The target was a TPM domain-containing protein from Flavobacteriaceae, possibly a single domain of it: MKTDKIILGFLLLFLVSLENFSQNDSIKKQIIEIINFKNKNFPFPIGYVNDYEQIFTKEQNEKLEKLISDYEKSTTNEIAIVTISSIEPYDNINDFATDLSNDWGVGKSKKDNGLVIIISKNLRLIRISTGNNTEKILTDEICKKIIDNTMIPEFRKGEFYTGIKKGLNKLISKWK

The starting binder was a 112-residue nanobody: EVQLVESGGGLVQAGGSLRLSCVASGINLQFAEIAWYRQPPGNERDWVATIFDDDIEYADSVKGRFTVSRDNAKNTLYLQMNSLEPEDTATYYCWDDANEIWGQGTLVTVSS

Folding the sequences together gives this model.
Amino acid sequence: MKTDKIILGFLLLFLVSLENFSQNDSIKKQIIEIINFKNKNFPFPIGYVNDYEQIFTKEQNEKLEKLISDYEKSTTNEIAIVTISSIEPYDNINDFATDLSNDWGVGKSKKDNGLVIIISKNLRLIRISTGNNTEKILTDEICKKIIDNTMIPEFRKGEFYTGIKKGLNKLISKWK
Amino acid sequence: EVQLVESGGGLVQAGGSLRLSCVASGINLQFAEIAWYRQPPGNERDWVATIFDDDIEYADSVKGRFTVSRDNAKNTLYLQMNSLEPEDTATYYCWDDANEIWGQGTLVTVSS
């Protein structure tokens, strides 16, 4: 019936109301974009602390969230923490961290004052990714020293919360 | 320049109380890891307590007797010392972990 074809065409148009697959596939385009979002290699952000490996207790998560939130209120500087078990399809954490930071948009858009700490307990990897203005202050050399001399020693003892807290203390102290 | 200035030391009888202060400049104590240490006469510095954000840890020898608090508006750290014993006699220092800076210290003497 003609009414059924019009309804079906409207449903397909509703699926992809964005014009790029065919003139009537708008809902399909939206579904494809949702599928492509799910196929991105990055976890969905859920807060300042994104503990997908569940390495922090509830109390530790709440304390980290409060510290980071209070720091942003005081300074406008944005910090995110991410724990993840895999960086696939990336083969190195540096590229993963850079692309994650850009995808999440950490930092105020006009200030480029973001910092992301990415940890994989499973892969034994850590990276600090900095926004363009942040890296002028917290240089790669500074971040590497903090990782190597402050954070990693605690992580080797299984003290991930302590390692993060000490790392944040050093980063914040130098973030002037 | 980061500076830490301790005060509030003095002579007190065993069982008494004192409150020490550590006033900071050049850092914001709200976001700093700061510790109290003490140096008994003729001995090395011993860790007493550490505060960072809302996390406070104490040495076993002072647990239940000493309390750390922070006044962010005054940028000041406090050490409330209760039930003092002669072995608490020491010069007390605050320590900024990130900048590796000591204060000048304040002497506490606990008499028998």

The site lay along two helical stretches of the target, K63 to S74 and Y161 to S173, with K176 in a loop just beyond. It was rich in lysines but also offered nonpolar surface at L67, Y71 and I172. The nanobody reached it with all three CDR loops, and its residues are numbered sequentially here, not by an antibody scheme.

All structures and binding changes below were computed from modelled interfaces, and none was measured. Each mutant was made from the working design, the best so far, and compared with it.

## Mutant 1: D55->H

The binder's D55, in CDR2, lay against target K63 and Y161, with salt bridges to K63 and K165 and a hydrogen bond to Y161. With D55->H, computed binding went down sharply.

Histidine only grazed target K63. The binder's E33 also lost its bonds to target K166 and N169, and F52 came away from N169. A mostly neutral ring probably could not replace a carboxylate between lysines in this pose. The starting design stayed.

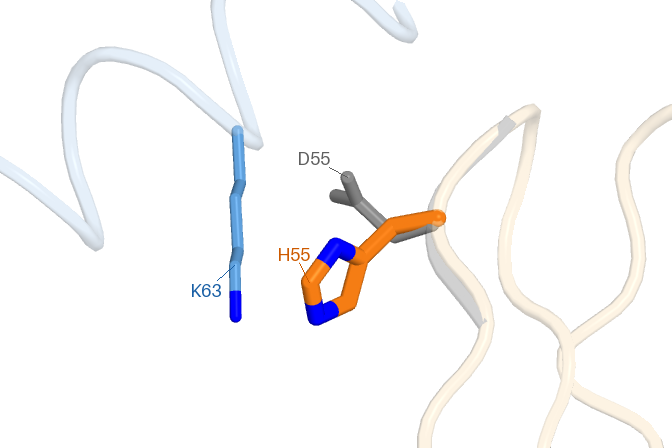
D55->H near target K63, with the old binder laid onto the new pose; the old side chain is gray, the new one orange and target residues blue. These views use one predicted model apiece and draw its polar contacts as dashes; the text counts only contacts that most of the models share.

## Mutant 2: F52->M, D53->E, D55->I

All three substitutions fell in CDR2. F52 had rested against target K165 and N169, D53 against L67, and D55 had bridged K63 and K165. The predicted effect was about neutral, and the mutant was not kept.

The pose shifted. M52 met target N169 and K170, I55 lay along K165 and K166, and E53 kept L67 while pairing with K165. The binder's E33 traded target K166 for K170, and its D54 and E57 gained salt bridges to K165 and K166, respectively. These new pairings may have offset the losses, which included the hydrogen bond from binder N99 to target S173.

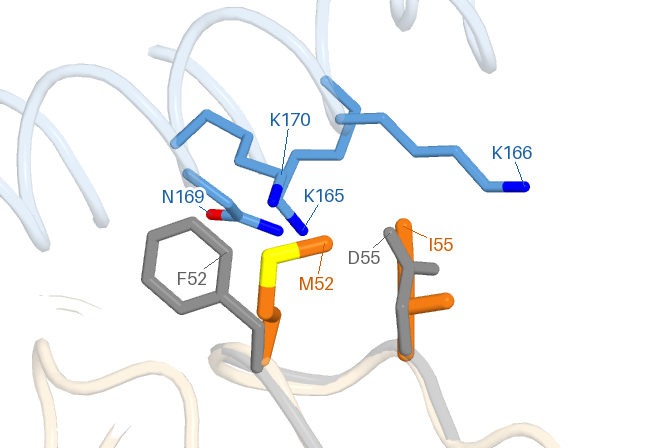
D55->I and F52->M with target K165, K166, N169 and K170, the old binder laid onto the new pose.

## Mutant 3: Q30->Y

Q30, in CDR1, made only glancing contact with target D70. Q30->Y gave a much poorer predicted binder and was dropped.

Tyrosine lay against target D70 and hydrogen-bonded to it and to K66. However, the binder's E33 lost its backbone hydrogen bond to target N169, and D53 left L67. The larger ring may have won its own contacts by displacing more useful ones.

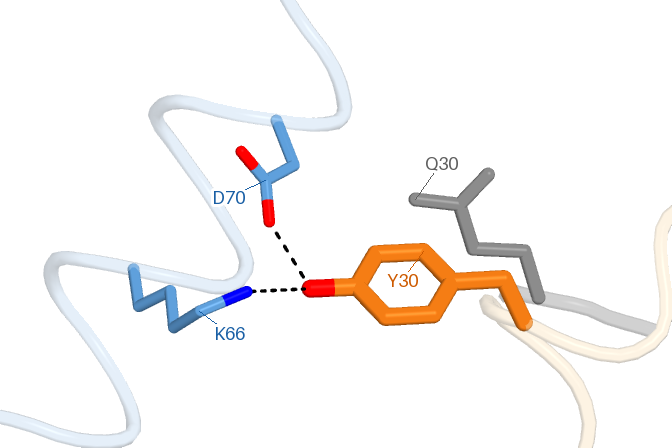
Q30->Y beside target K66 and D70.

## Mutant 4: F52->E

The ring of binder F52 lay against target K165 and N169. F52->E was computed to be strongly unfavorable and was set aside.

The model could not place this mutant reliably. Glutamate might seem a natural partner for lysine, but much of a lysine side chain is hydrocarbon. This spot probably needed nonpolar cover, which phenylalanine or methionine could supply.

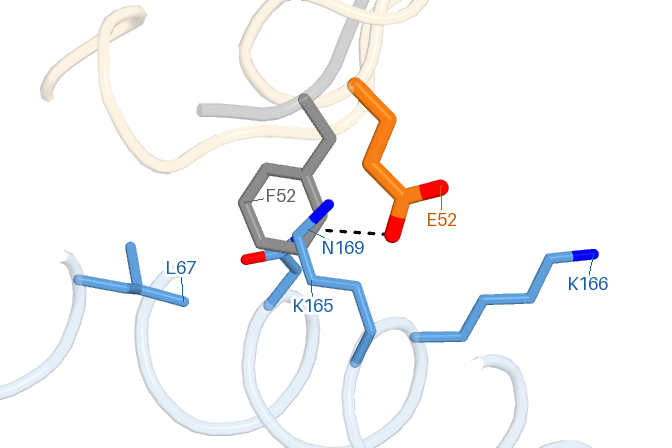
F52->E with target L67, K165, K166 and N169.

## Mutant 5: L29->V, A32->S, D54->G

In CDR1, L29 had no lasting contact with the target and A32 just brushed N169. In CDR2, D54 formed a salt bridge with target K66. Computed binding went up, and this became the working design.

V29 and S32 behaved like their predecessors, while G54 gave up the salt bridge. Elsewhere, binder F52 reached target L67, E57 paired with K165, and D97 with K166. The loops may have settled into a closer fit, though no single substitution could be credited.

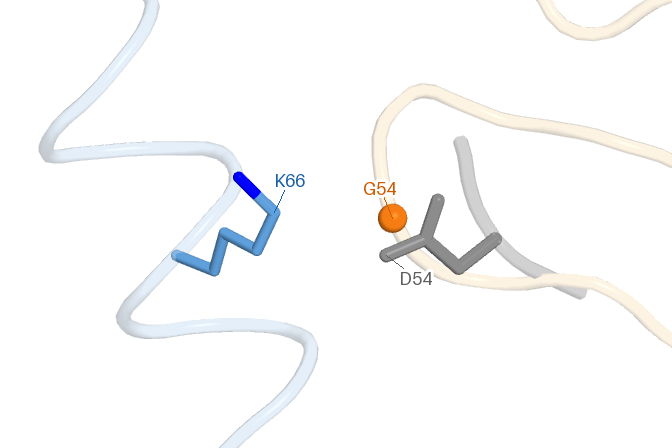
D54->G beside target K66.

## Mutant 6: E57->P

The binder's E57, in CDR2, now held a salt bridge with target K165. The E57->P mutant was far inferior by the score and was discarded.

Proline made no persistent contact. Binder F31 gained target I172, but D55 lost its packing against K63 and its hydrogen bond to Y161, and E33 lost its packing against N169. Proline restricts the backbone and lacks an amide hydrogen, so it may have distorted the loop carrying D55.

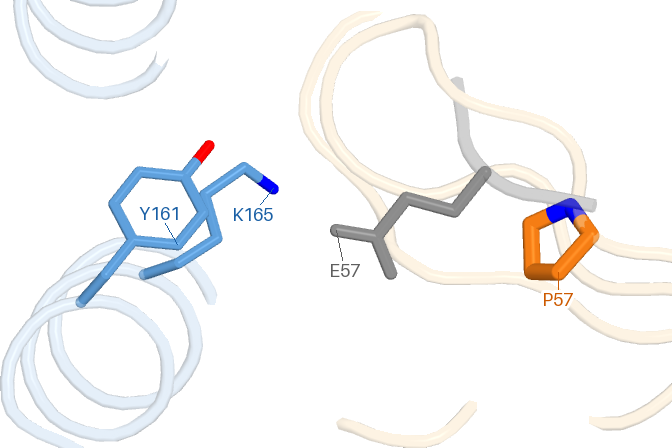
E57->P with target Y161 and K165.

## Mutant 7: N99->L

N99, in CDR3, lightly touched target S173 in the working design. The predicted effect of N99->L was strongly negative, so asparagine stayed.

No dependable pose emerged. Leucine is close to asparagine in size but its side chain cannot hydrogen-bond, which may matter beside a serine. The light original contact hardly explained so large a drop.

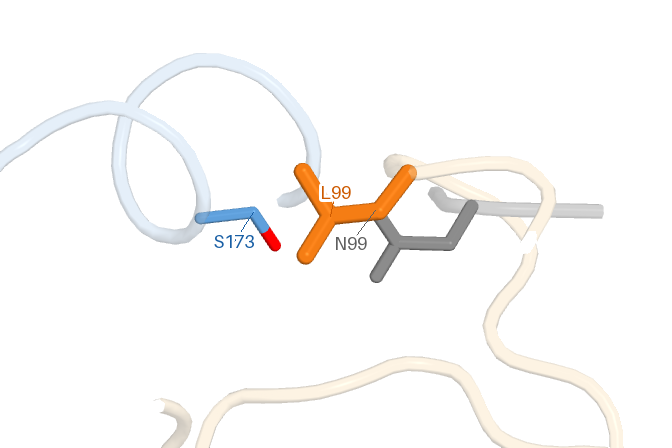
N99->L near target S173.

## Mutant 8: I34->V

I34, at the end of CDR1, had no regular contact with the target. I34->V produced a better predicted binder and joined the working design.

Valine also stayed clear of the target, so the contacts did not explain the gain. Removing one carbon may have adjusted the nanobody's own packing beneath the loop.

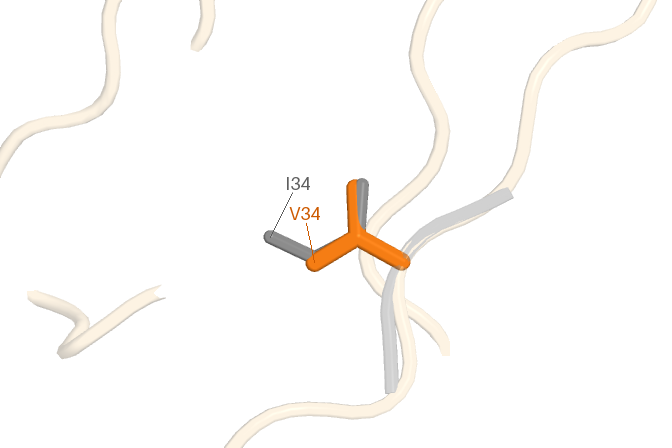
I34->V, with no target residue close enough to be drawn.

## Mutant 9: E33->D, A98->N, N99->T

E33, in CDR1, formed a salt bridge with target K166, and both leaned on N169 and bonded to it through the backbone. In CDR3, A98 sat against target N169 with a backbone hydrogen bond to K170, and N99 brushed S173. Computed binding went down steeply, and the working design stood.

The binding mode became uncertain. A shorter acid might have missed target K166, asparagine might have crowded N169, or branched threonine might have altered CDR3. These possibilities could not be separated.

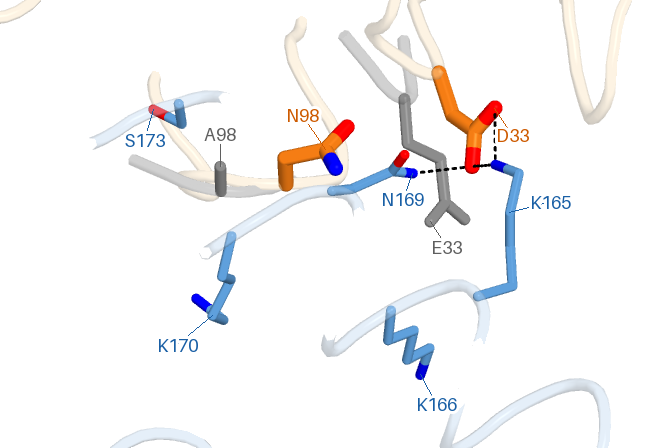
E33->D and A98->N with target K165, K166, N169, K170 and S173.

## Mutant 10: E57->D

E57->D shortened the binder side chain that paired with target K165 but kept its charge. Computed binding was essentially unchanged, and E57 was retained.

Aspartate only skimmed target K165. The salt bridge therefore seemed dispensable, suggesting that proline's earlier cost had come mainly from its effect on the backbone.

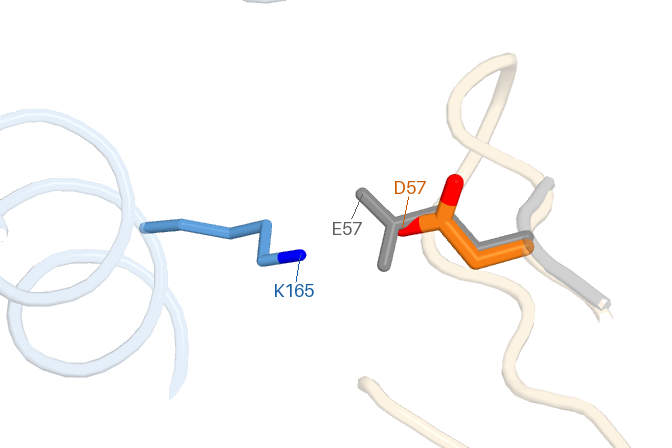
E57->D near target K165.

## Mutant 11: F31->I, S32->T, A98->V

In CDR1, F31 lay against target D70, Y71 and S74, and S32 grazed N169. A98, in CDR3, contacted target N169 and K170. Together the substitutions were computed to be highly unfavorable, and none was kept.

The model found no trustworthy placement. All three new side chains branch next to the backbone, which can be awkward against a close-fitting helix, and isoleucine lacks phenylalanine's flat face. Any of them could have contributed.

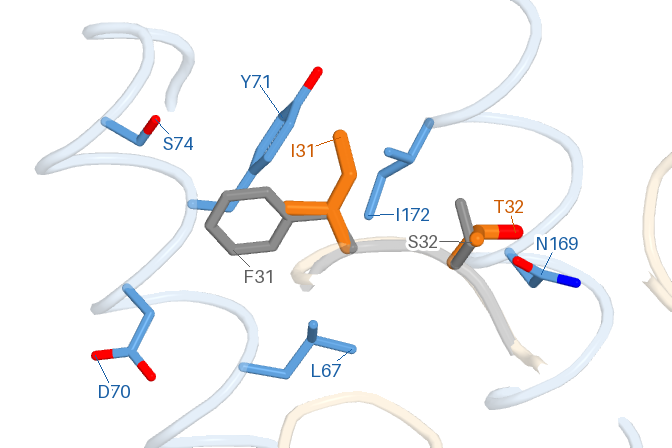
F31->I and S32->T with target L67, D70, Y71, S74, N169 and I172, the mutant laid onto the earlier design's pose.

## Mutant 12: D53->G

The binder's D53, in CDR2, pressed against target L67 and D70, bringing two negative charges close together. The predicted effect of D53->G was positive, and the working design took it on.

Glycine scarcely met target L67, but binder F31 now rested on that leucine, and N99 regained its hydrogen bond to target S173. Removing the aspartate probably relieved repulsion from D70 and made room for the neighboring ring.

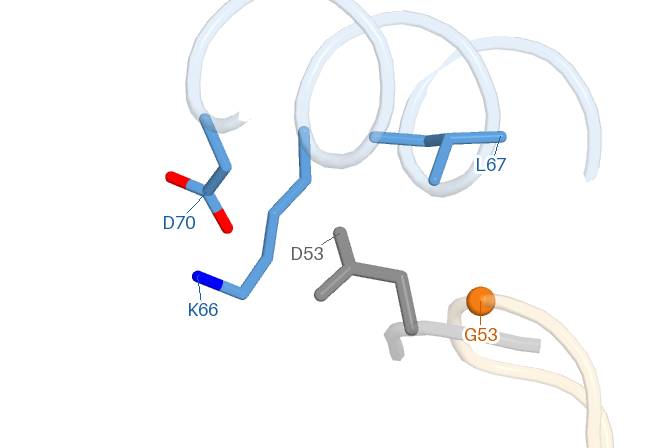
D53->G with target K66, L67 and D70.

## Mutant 13: N99->R

Binder N99 was now hydrogen-bonded to target S173. N99->R was level with the working design by the score and did not replace it.

Arginine lay along target S173 and bonded to its backbone. Set beside the leucine result, this suggested that hydrogen-bonding ability mattered more here than size.

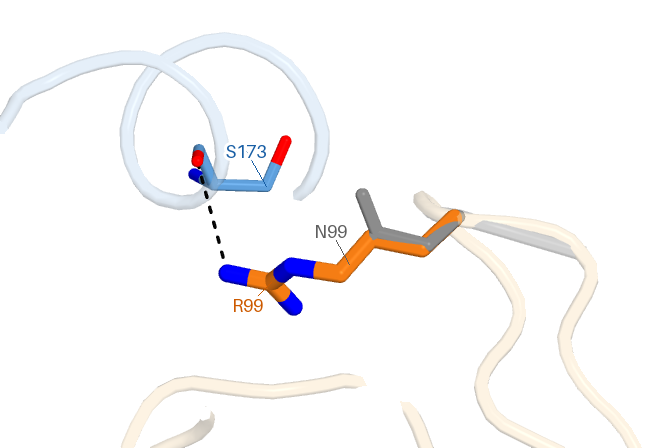
N99->R beside target S173.

## Mutant 14: F52->L, G54->P, A98->P

In CDR2, F52 covered target L67, K165 and N169, while G54 brushed K63. A98, in CDR3, touched target N169 and bonded to K170 through the backbone. This mutant was a poorer predicted binder and was not adopted.

L52 kept the same partners, P54 met target K63, K66 and L67, and P98 added S173. Binder F31 gained a backbone hydrogen bond to target N169, and E33 and E100 gained salt bridges to K165 and K170, respectively, although E33 no longer leaned on N169. The richer contacts did not account for the decline. Strain from the prolines or the loss of the ring may have outweighed them.

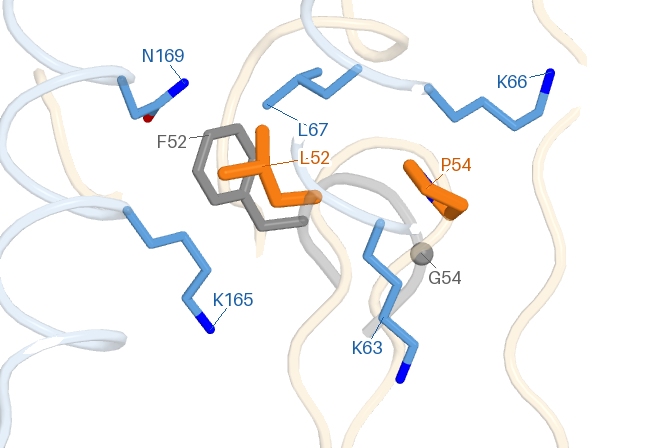
F52->L and G54->P with target K63, K66, L67, K165 and N169.

## Mutant 15: F31->Y

Binder F31 sat among target L67, D70, Y71, S74 and I172. Adding a hydroxyl with F31->Y sent computed binding far down, and phenylalanine stayed.

Tyrosine hydrogen-bonded to target S74 and the backbone of D70, and still touched Y71, but lost L67 and I172. The hydroxyl probably drew the ring away from these nonpolar partners, and the new bonds did not compensate.

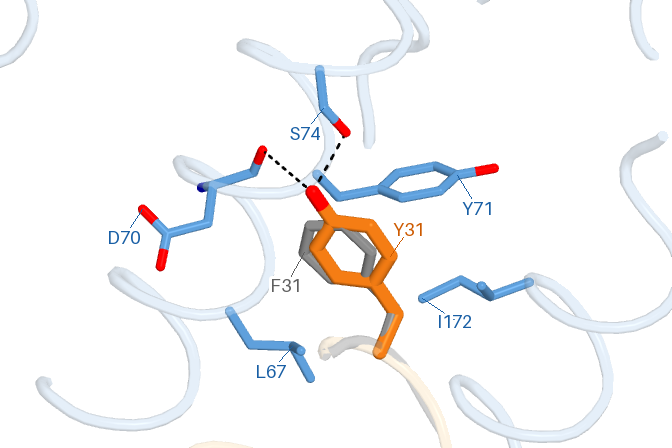
F31->Y with target L67, D70, Y71, S74 and I172.

## The resulting design

The best design overall was mutant 12, carrying L29->V, A32->S, I34->V, D53->G and D54->G: EVQLVESGGGLVQAGGSLRLSCVASGINVQFSEVAWYRQPPGNERDWVATIFGGDIEYADSVKGRFTVSRDNAKNTLYLQMNSLEPEDTATYYCWDDANEIWGQGTLVTVSS

It was a far better predicted binder than the starting nanobody, with a confidently modelled interface, although every retained substitution left a residue with little or no target contact.

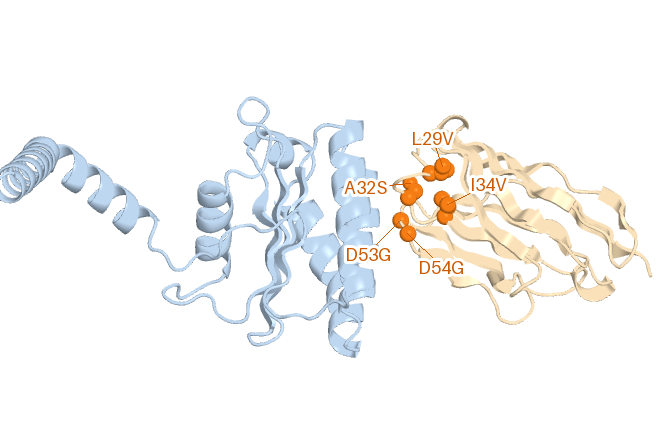
The final complex, with the target pale blue, the binder pale orange and side chains that differ from the start as orange spheres.

## What the target wants

The predictions favored phenylalanine at binder position 31, reaching target L67, Y71 and I172, and a large nonpolar side chain at 52, covering L67, K165 and N169. Acids suited the lysines, with binder D55 between target K63 and K165 and bonded to Y161, and binder E33 paired with target K166.

In CDR3, the favored arrangement was alanine at 98 against target N169 and K170, though it was never varied alone, and a hydrogen-bonding residue at 99 beside S173. Binder G26 added a backbone bond to target K176 but was untested. Glycine at 53 and valine at 34 each improved predicted binding, and glycine at 54 did so as part of a group.

The predictions argued against aspartate at 53 near target D70, and against tyrosine at 30 or 31, glutamate at 52, histidine at 55, proline at 57 and leucine at 99. Overall, they favored keeping the main contacts and trimming the side chains around them.